The target is an oxidoreductase of the short-chain dehydrogenase/reductase family. Its binding site is formed by helices and loops that present aromatic and aliphatic side chains, several glycines and some charged residues.

Target sequence: MKAYFDLTDRVAVVTGASTGLGVQMAKALASQGAKIVPMARRQALIDEVAEEIHDAYGVETLAVRCDITDTAMVGEAVRTILDRFGRIDILVNNAGTGGVAPAEDITDEQFKNELDIDLFGTFKMAREVAKKAMLPQGYGRVINIASVYGMAGNKIAPASPYHAAKGGVVNLTRALASEWGRRGITVNTIAPGYFITPLTKETLETDFFQDYAQTSIPLERYGREGELDTAVIFLASEASSYVNGVVLPVDGGYTAM

Starting minibinder, 87 residues: GWSRKQRAMAIAAELLMLLAEDDDLLDDEDDVETDDDKLALEINRLIDELIKVVKELEKDPGDNEDKIEEAEDLVKEITNKFYELRK

A model of the two together, with the target as the first chain:
Amino acid sequence: MKAYFDLTDRVAVVTGASTGLGVQMAKALASQGAKIVPMARRQALIDEVAEEIHDAYGVETLAVRCDITDTAMVGEAVRTILDRFGRIDILVNNAGTGGVAPAEDITDEQFKNELDIDLFGTFKMAREVAKKAMLPQGYGRVINIASVYGMAGNKIAPASPYHAAKGGVVNLTRALASEWGRRGITVNTIAPGYFITPLTKETLETDFFQDYAQTSIPLERYGREGELDTAVIFLASEASSYVNGVVLPVDGGYTAM
Amino acid sequence: GWSRKQRAMAIAAELLMLLAEDDDLLDDEDDVETDDDKLALEINRLIDELIKVVKELEKDPGDNEDKIEEAEDLVKEITNKFYELRK
Repeated sequence: MKAYFDLTDRVAVVTGASTGLGVQMAKALASQGAKIVPMARRQALIDEVAEEIHDAYGVETLAVRCDITDTAMVGEAVRTILDRFGRIDILVNNAGTGGVAPAEDITDEQFKNELDIDLFGTFKMAREVAKKAMLPQGYGRVINIASVYGMAGNKIAPASPYHAAKGGVVNLTRALASEWGRRGITVNTIAPGYFITPLTKETLETDFFQDYAQTSIPLERYGREGELDTAVIFLASEASSYVNGVVLPVDGGYTAM
Repeated sequence: GWSRKQRAMAIAAELLMLLAEDDDLLDDEDDVETDDDKLALEINRLIDELIKVVKELEKDPGDNEDKIEEAEDLVKEITNKFYELRK
């Protein structure tokens, strides 16, 4: 029987992997045999994640501290990974951020900062990993994490810089997929909808927000832990070699309406 | 539409979902070394307060104007401090 999703001995870098969806996706890749490099700004947190993944799945791990907005740190991080593993096969660009403020109150600095983290940082990681690893290898899987808000507007809360950045990530994916496809690299986007995480759990599980899900999401619920796993494994797989430049919503049907 | 209470709760939830993407905000108090670490810890405390206020609003059968205003103020303060942290 063919193993379509076996990631044994692949090296996967996951940014924003100190908590939340980043940790979940890192575990998903490890569950299929990938070696995992959790990446974030806080060394102590990603050391714990790396140890947890090693203990649970028996794969090699390497925690690498990196601020993806710092070009020099990105270069150093990639060099460190290559010194240890000799390759990078999978990059999950998950690091990101956001805030809520009316558009008329957002300063130029706030807008630039959001773009610097969510969009430029995504590009910096993709650029360095491709240049130093995937292009010389002739193989790569770049998976950018956007949002349903990179595909659609929002009537609930004002977050225009986040929408702009995540919309940029969506089209950056298409551009890089077009440039690197003939060189053995696929570049795709996952667009998560509303997920229950440790930060959101108490709020989203209230009756008010359960009613909101019933009216606003076709599956009538929020995403649960583990429900991004198949999407990230699918896009990371060698067998998905003809899947390139797509935006995959994992949103319970939120963007289908 | 939504009442002011419902809108304040929805905006708070949206902020929490956006901040869940940031890997700096759930820092342990024991790791505080810099001014940025202190600011991140303060943001975490404000987030805990916001979660508590949203739960209180959801359980309150009436419109508690003081609690609604507290939620709105926390969202603004958290957002502003977060942008300061990422500066």

All structures and binding outcomes here come from computation, and none has been measured. Each step changes the binder in its best version so far, called the baseline.

## Step 1: Position 2

Binder Trp2, in a loop, rests against target Ile156, Phe208 and Tyr212. Is binding worse or better with p.Trp2Tyr?

Prediction: Neither; it is about the same. Tyrosine keeps target Ile156 and Tyr212 but loses Phe208, suggesting that a smaller aromatic ring suffices. The baseline keeps Trp2.

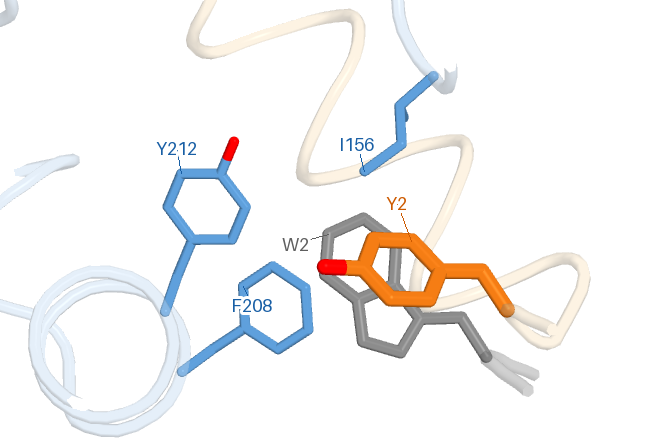
The p.Trp2Tyr change, with the old side chain gray, the new one orange, and target Ile156, Phe208 and Tyr212 blue. In every panel, a dashed line is a polar contact in that particular model; a bond that most other predictions lack is treated as absent in the text.

## Step 2: Position 79

Binder Thr79, in helix 3, touches target Gly99 and hydrogen-bonds to the Val100 backbone. Following p.Thr79Ala, how does the binder compare with the baseline?

Prediction: It binds comparably. Alanine lacks the hydroxyl and only grazes target Val100. The hydrogen bond seems dispensable, although contacts shifting elsewhere may compensate. Thr79 stays.

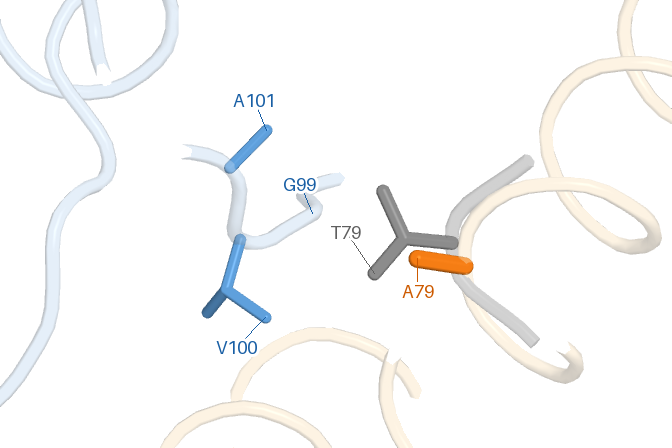
The p.Thr79Ala change beside target Gly99, Val100 and Ala101.

## Step 3: Position 86

Binder Arg86, in helix 3, contacts target Ile117 and the similarly charged Arg41. Does p.Arg86Met make this a better binder?

Prediction: No, it is much the same. Methionine touches target Thr97 and Ile117 and removes the pairing of positive charges, which apparently costs little. Arg86 stays.

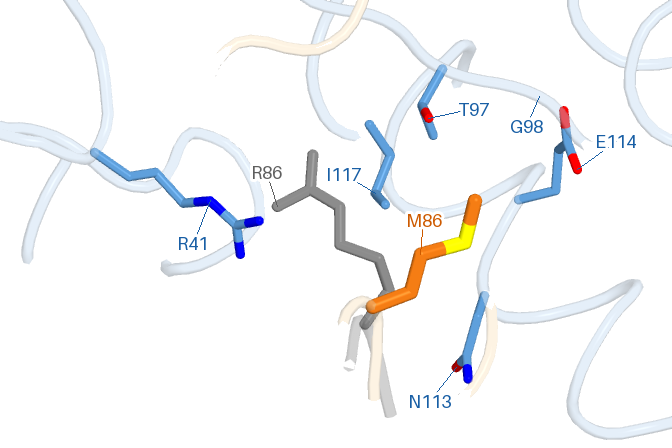
The p.Arg86Met change with target Arg41, Thr97 and Ile117.

## Step 4: Position 73

Binder Asp73, in helix 3, has no lasting contact with the target. How does p.Asp73Glu fare against the baseline?

Prediction: About equally. Glutamate also makes no lasting contact, so a longer side chain with the same charge probably matters little here. Asp73 stays.

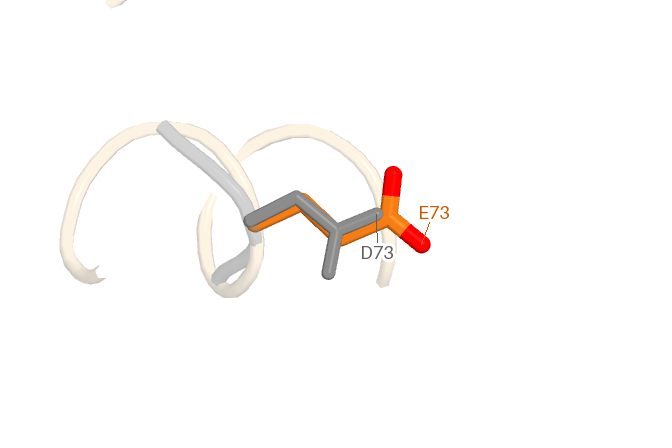
The p.Asp73Glu change, with no target residue near enough to draw.

## Step 5: Position 83

Binder Tyr83, in helix 3, lies against target Gln110. What is the expected binding outcome of p.Tyr83Ser?

Prediction: Probably unchanged binding. Serine still reaches target Gln110, suggesting that this contact needs no ring. Tyr83 stays.

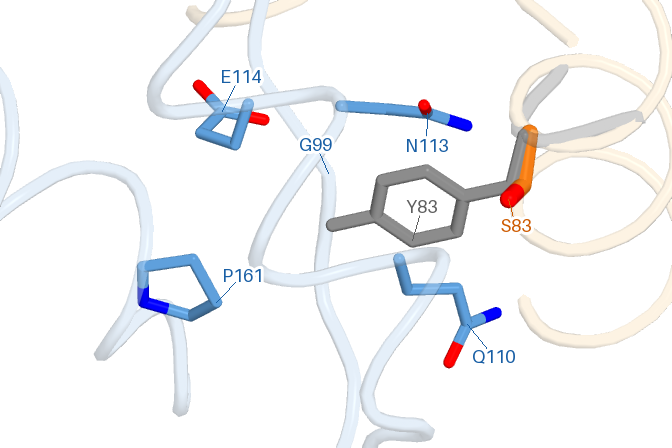
The p.Tyr83Ser change near target Gln110, Asn113 and Glu114.

## Step 6: Positions 23 and 82

Binder loop residue Asp23 touches target Gly16 and Ala40, and its backbone hydrogen-bonds to target Ser18. Binder Phe82, in helix 3, touches target Thr97. Does the variant with p.Asp23Lys and p.Phe82Lys bind less well than the baseline?

Prediction: No, about as well. Lys23 touches target Gly16 and Thr19 and keeps the backbone bond, which may explain why reversing its charge is tolerated. Lys82 only brushes target Thr97. Their separate effects are unknown, and neither is kept.

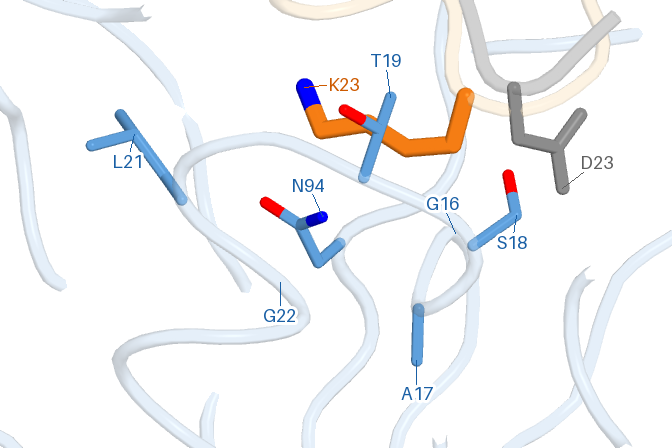
The p.Asp23Lys change beside target Gly16, Ser18 and Thr19.

## Step 7: Position 82

Binder Phe82 has target Thr97 as its only partner. Is binding worse or better with p.Phe82Trp?

Prediction: Better. Tryptophan spreads across target Thr97, Gly98, Gly99 and Glu114 and hydrogen-bonds to Thr97, while binder Tyr83 also reaches target Glu114. A broad ring with an NH donor can suit a glycine-rich loop, though these contacts need not be the cause of the gain. Trp82 joins the baseline.

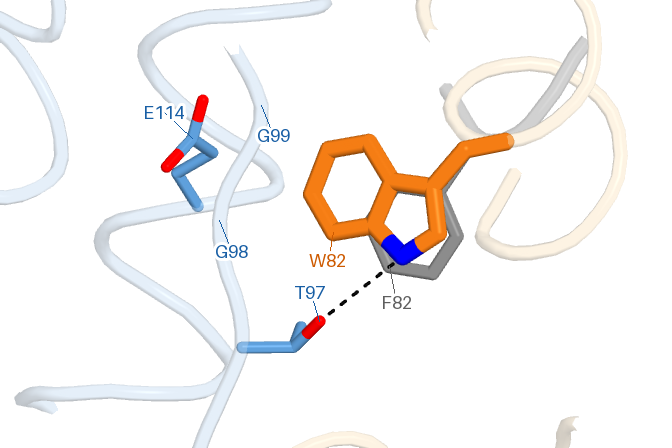
The p.Phe82Trp change with target Thr97, Gly98, Gly99 and Glu114.

## Step 8: Position 58

Binder Glu58, in helix 2, touches target Thr206 and sits near the negative charge of Asp207. Following p.Glu58Asp, how does the binder compare with the baseline?

Prediction: It binds better. Aspartate touches both residues and hydrogen-bonds to the backbone of target Asp207 and Phe208. The like charges remain close, so the likely benefit is a shorter side chain placing its carboxylate better against the backbone. Asp58 is carried forward.

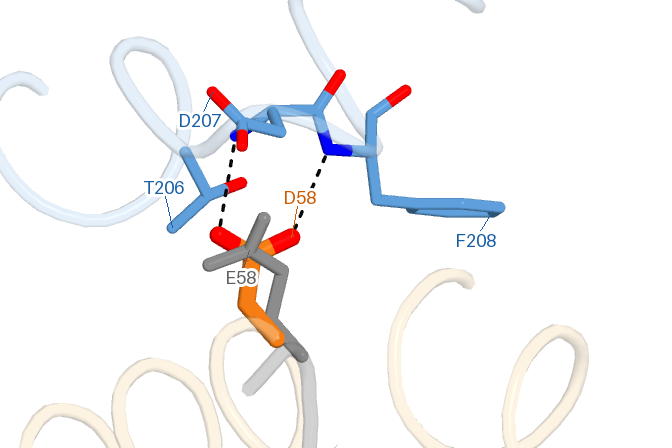
The p.Glu58Asp change beside target Thr206, Asp207 and Phe208.

## Step 9: Position 13

Binder Ala13, in helix 1, meets target Phe209. Does p.Ala13Ile make this a better binder?

Prediction: Yes, it does. Isoleucine contacts both Phe208 and Phe209 on the target, and binder Glu14, Met17 and Glu21 gain contacts too. The larger nonpolar side chain probably fills space that alanine leaves beside the rings. Ile13 joins the baseline.

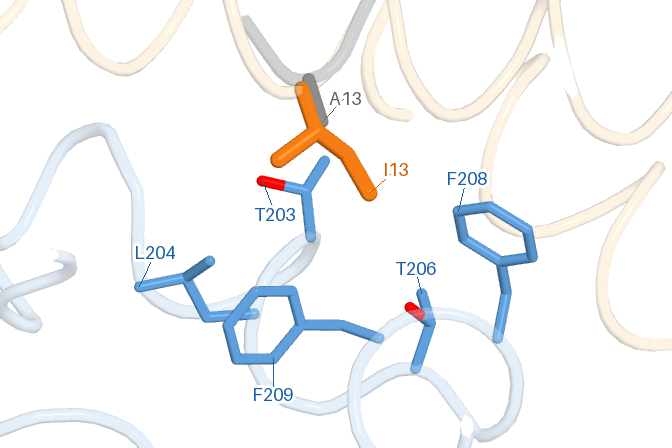
The p.Ala13Ile change with target Thr203, Phe208 and Phe209.

## Step 10: Position 6

Binder Gln6, in helix 1, leans on target Phe208. How does p.Gln6Trp fare against the baseline?

Prediction: About equally. The new ring contacts target Ile156, Phe208 and Tyr212, but binder Trp2 loses the latter two. One tryptophan seems to take over the other's surface for little net gain. Gln6 stays.

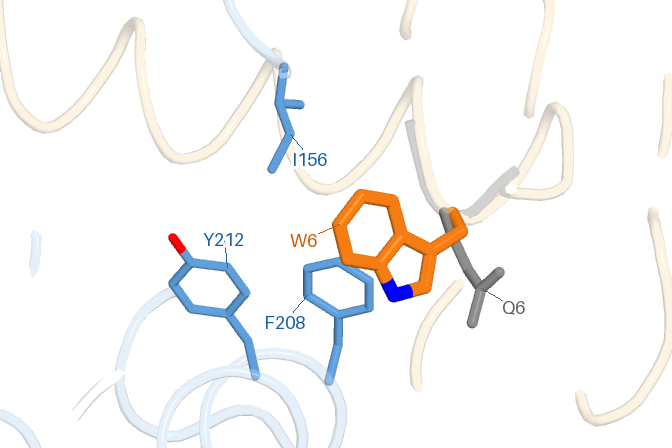
The p.Gln6Trp change near target Ile156, Phe208 and Tyr212.

## Step 11: Position 83

Binder Tyr83 still rests on target Gln110. What is the expected binding outcome of p.Tyr83Gln?

Prediction: Probably unchanged binding. Glutamine preserves that contact, as serine does, so the position appears to accept polar side chains of varied size. Tyr83 stays.

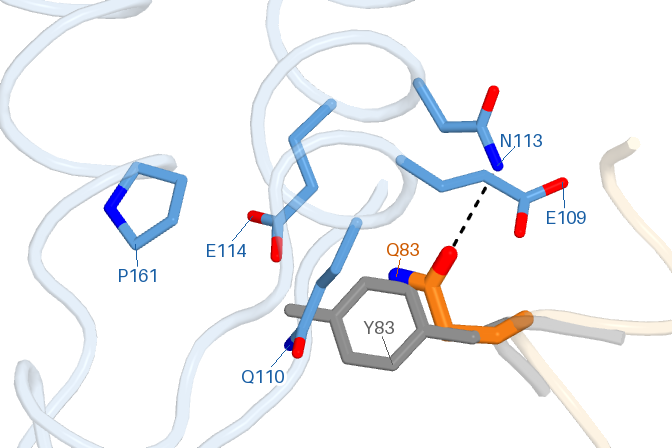
The p.Tyr83Gln change beside target Glu109, Gln110 and Glu114.

## Step 12: Position 82

Binder Trp82 covers target Thr97, Gly98, Gly99 and Glu114, with a hydrogen bond to Thr97. Does the p.Trp82Ser variant bind less well than the baseline?

Prediction: No, about as well, even though serine makes no lasting target contact. The contacts do not explain why tryptophan improves on phenylalanine yet matches serine, although the baseline differs between the two comparisons. Trp82 stays.

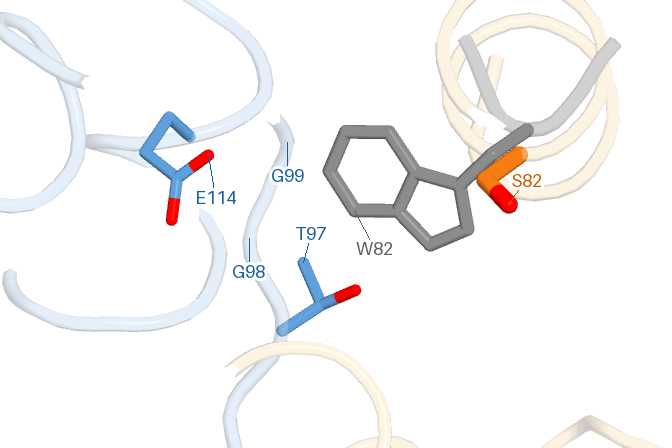
The p.Trp82Ser change with target Thr97, Gly98, Gly99 and Glu114.

## Step 13: Position 18

Binder Leu18, in helix 1, sits against target Gly98, Gly99 and Tyr162. Is binding worse or better with p.Leu18Tyr?

Prediction: Neither; it is essentially unchanged. Tyrosine keeps target Gly98 and Tyr162 and trades Gly99 for Val100 and Ala159. Either bulky side chain seems to cover this patch adequately. Leu18 stays.

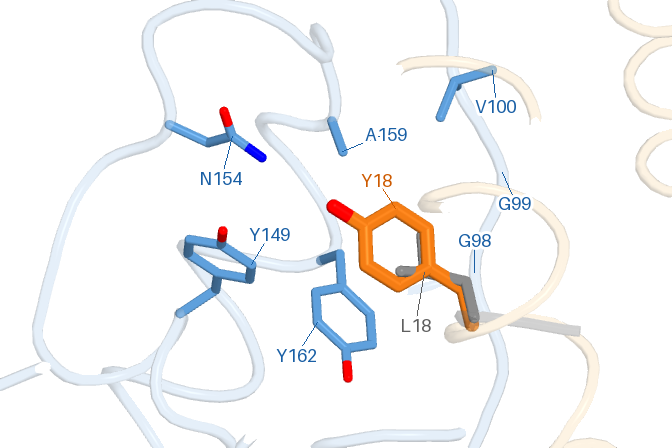
The p.Leu18Tyr change among target Gly98, Val100, Ala159 and Tyr162.

## Step 14: Positions 10 and 27

Binder Ala10, in helix 1, touches target Phe208, while binder loop residue Asp27 has no lasting target contact in this baseline. Following p.Ala10Phe and p.Asp27Val together, how does the binder compare?

Prediction: It binds better. Phe10 nestles against target Ile156, Ala157, Phe208 and Tyr212, and Val27 grazes target Arg42. Binder Arg7 also reaches target Ile156, while binder Leu26 gains target Thr19 and exchanges packing on target Arg42 for a backbone hydrogen bond. Fuller hydrophobic packing, the rearranged loop contacts or both may be responsible, since neither change is tested alone. Both are carried forward.

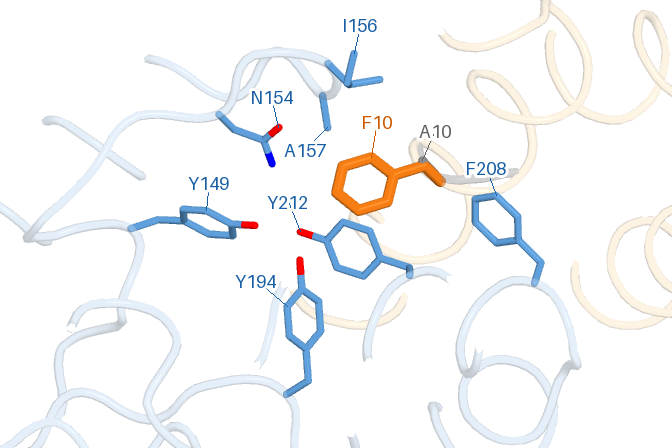
The p.Ala10Phe change with target Ile156, Ala157, Phe208 and Tyr212.

## Step 15: Position 37

Binder Asp37, in helix 2, forms a salt bridge with target Arg42. Does p.Asp37Glu make this a better binder?

Prediction: No, it is much the same. Glutamate keeps the charge but only skims target Arg42, suggesting that this salt bridge contributes little. Asp37 stays.

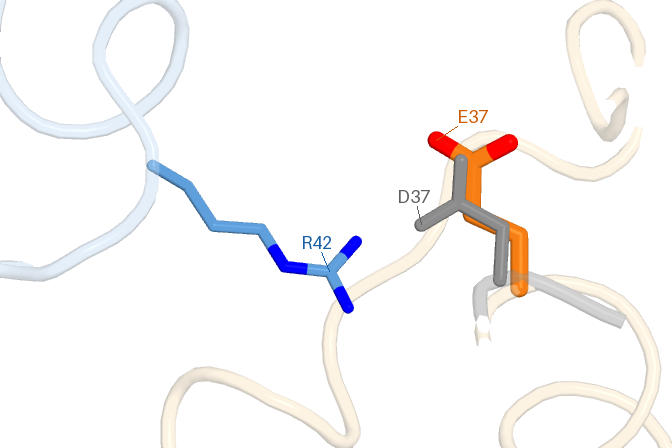
The p.Asp37Glu change beside target Arg42.

## What the target wants

The best design combines p.Ala10Phe, p.Ala13Ile, p.Asp27Val, p.Glu58Asp and p.Phe82Trp. It is predicted to bind far better than the start, with a confidently modelled interface.

Final sequence: GWSRKQRAMFIAIELLMLLAEDDDLLVDEDDVETDDDKLALEINRLIDELIKVVKELDKDPGDNEDKIEEAEDLVKEITNKWYELRK

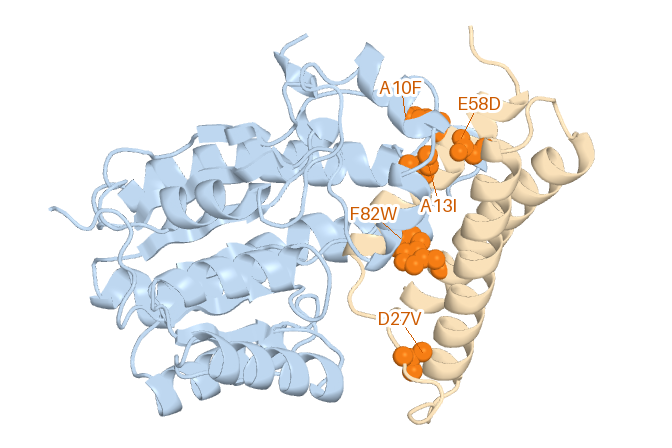
The final complex, with the target pale blue, the binder pale orange and side chains that differ from the start as orange spheres.

Binder helix 1 carries much of the modelled interface. The predictions favor substantial hydrophobic side chains facing the target's Phe208 region: isoleucine at 13 and, tested only alongside Val27, phenylalanine at 10. Binder Leu15, Leu16 and Met17 add nonpolar packing, Glu14 hydrogen-bonds to target Tyr149, Asn154 and Tyr194, and binder Asp24 pairs with target Arg41 and Arg42, although no step tests these five positions.

At binder position 58, the predictions favor a short carboxylate that can meet the target backbone. At 82 they favor tryptophan over phenylalanine, but serine's similar showing argues against treating the ring as essential. Binder positions 2, 18, 37, 73, 79, 83 and 86 tolerate the alternatives tried.

No change is predicted to weaken binding clearly, so the choices to avoid are the outperformed ones, such as alanine at 13 and glutamate at 58. The predictions also give no reward for bulk at position 6 that merely takes over a neighbor's contacts.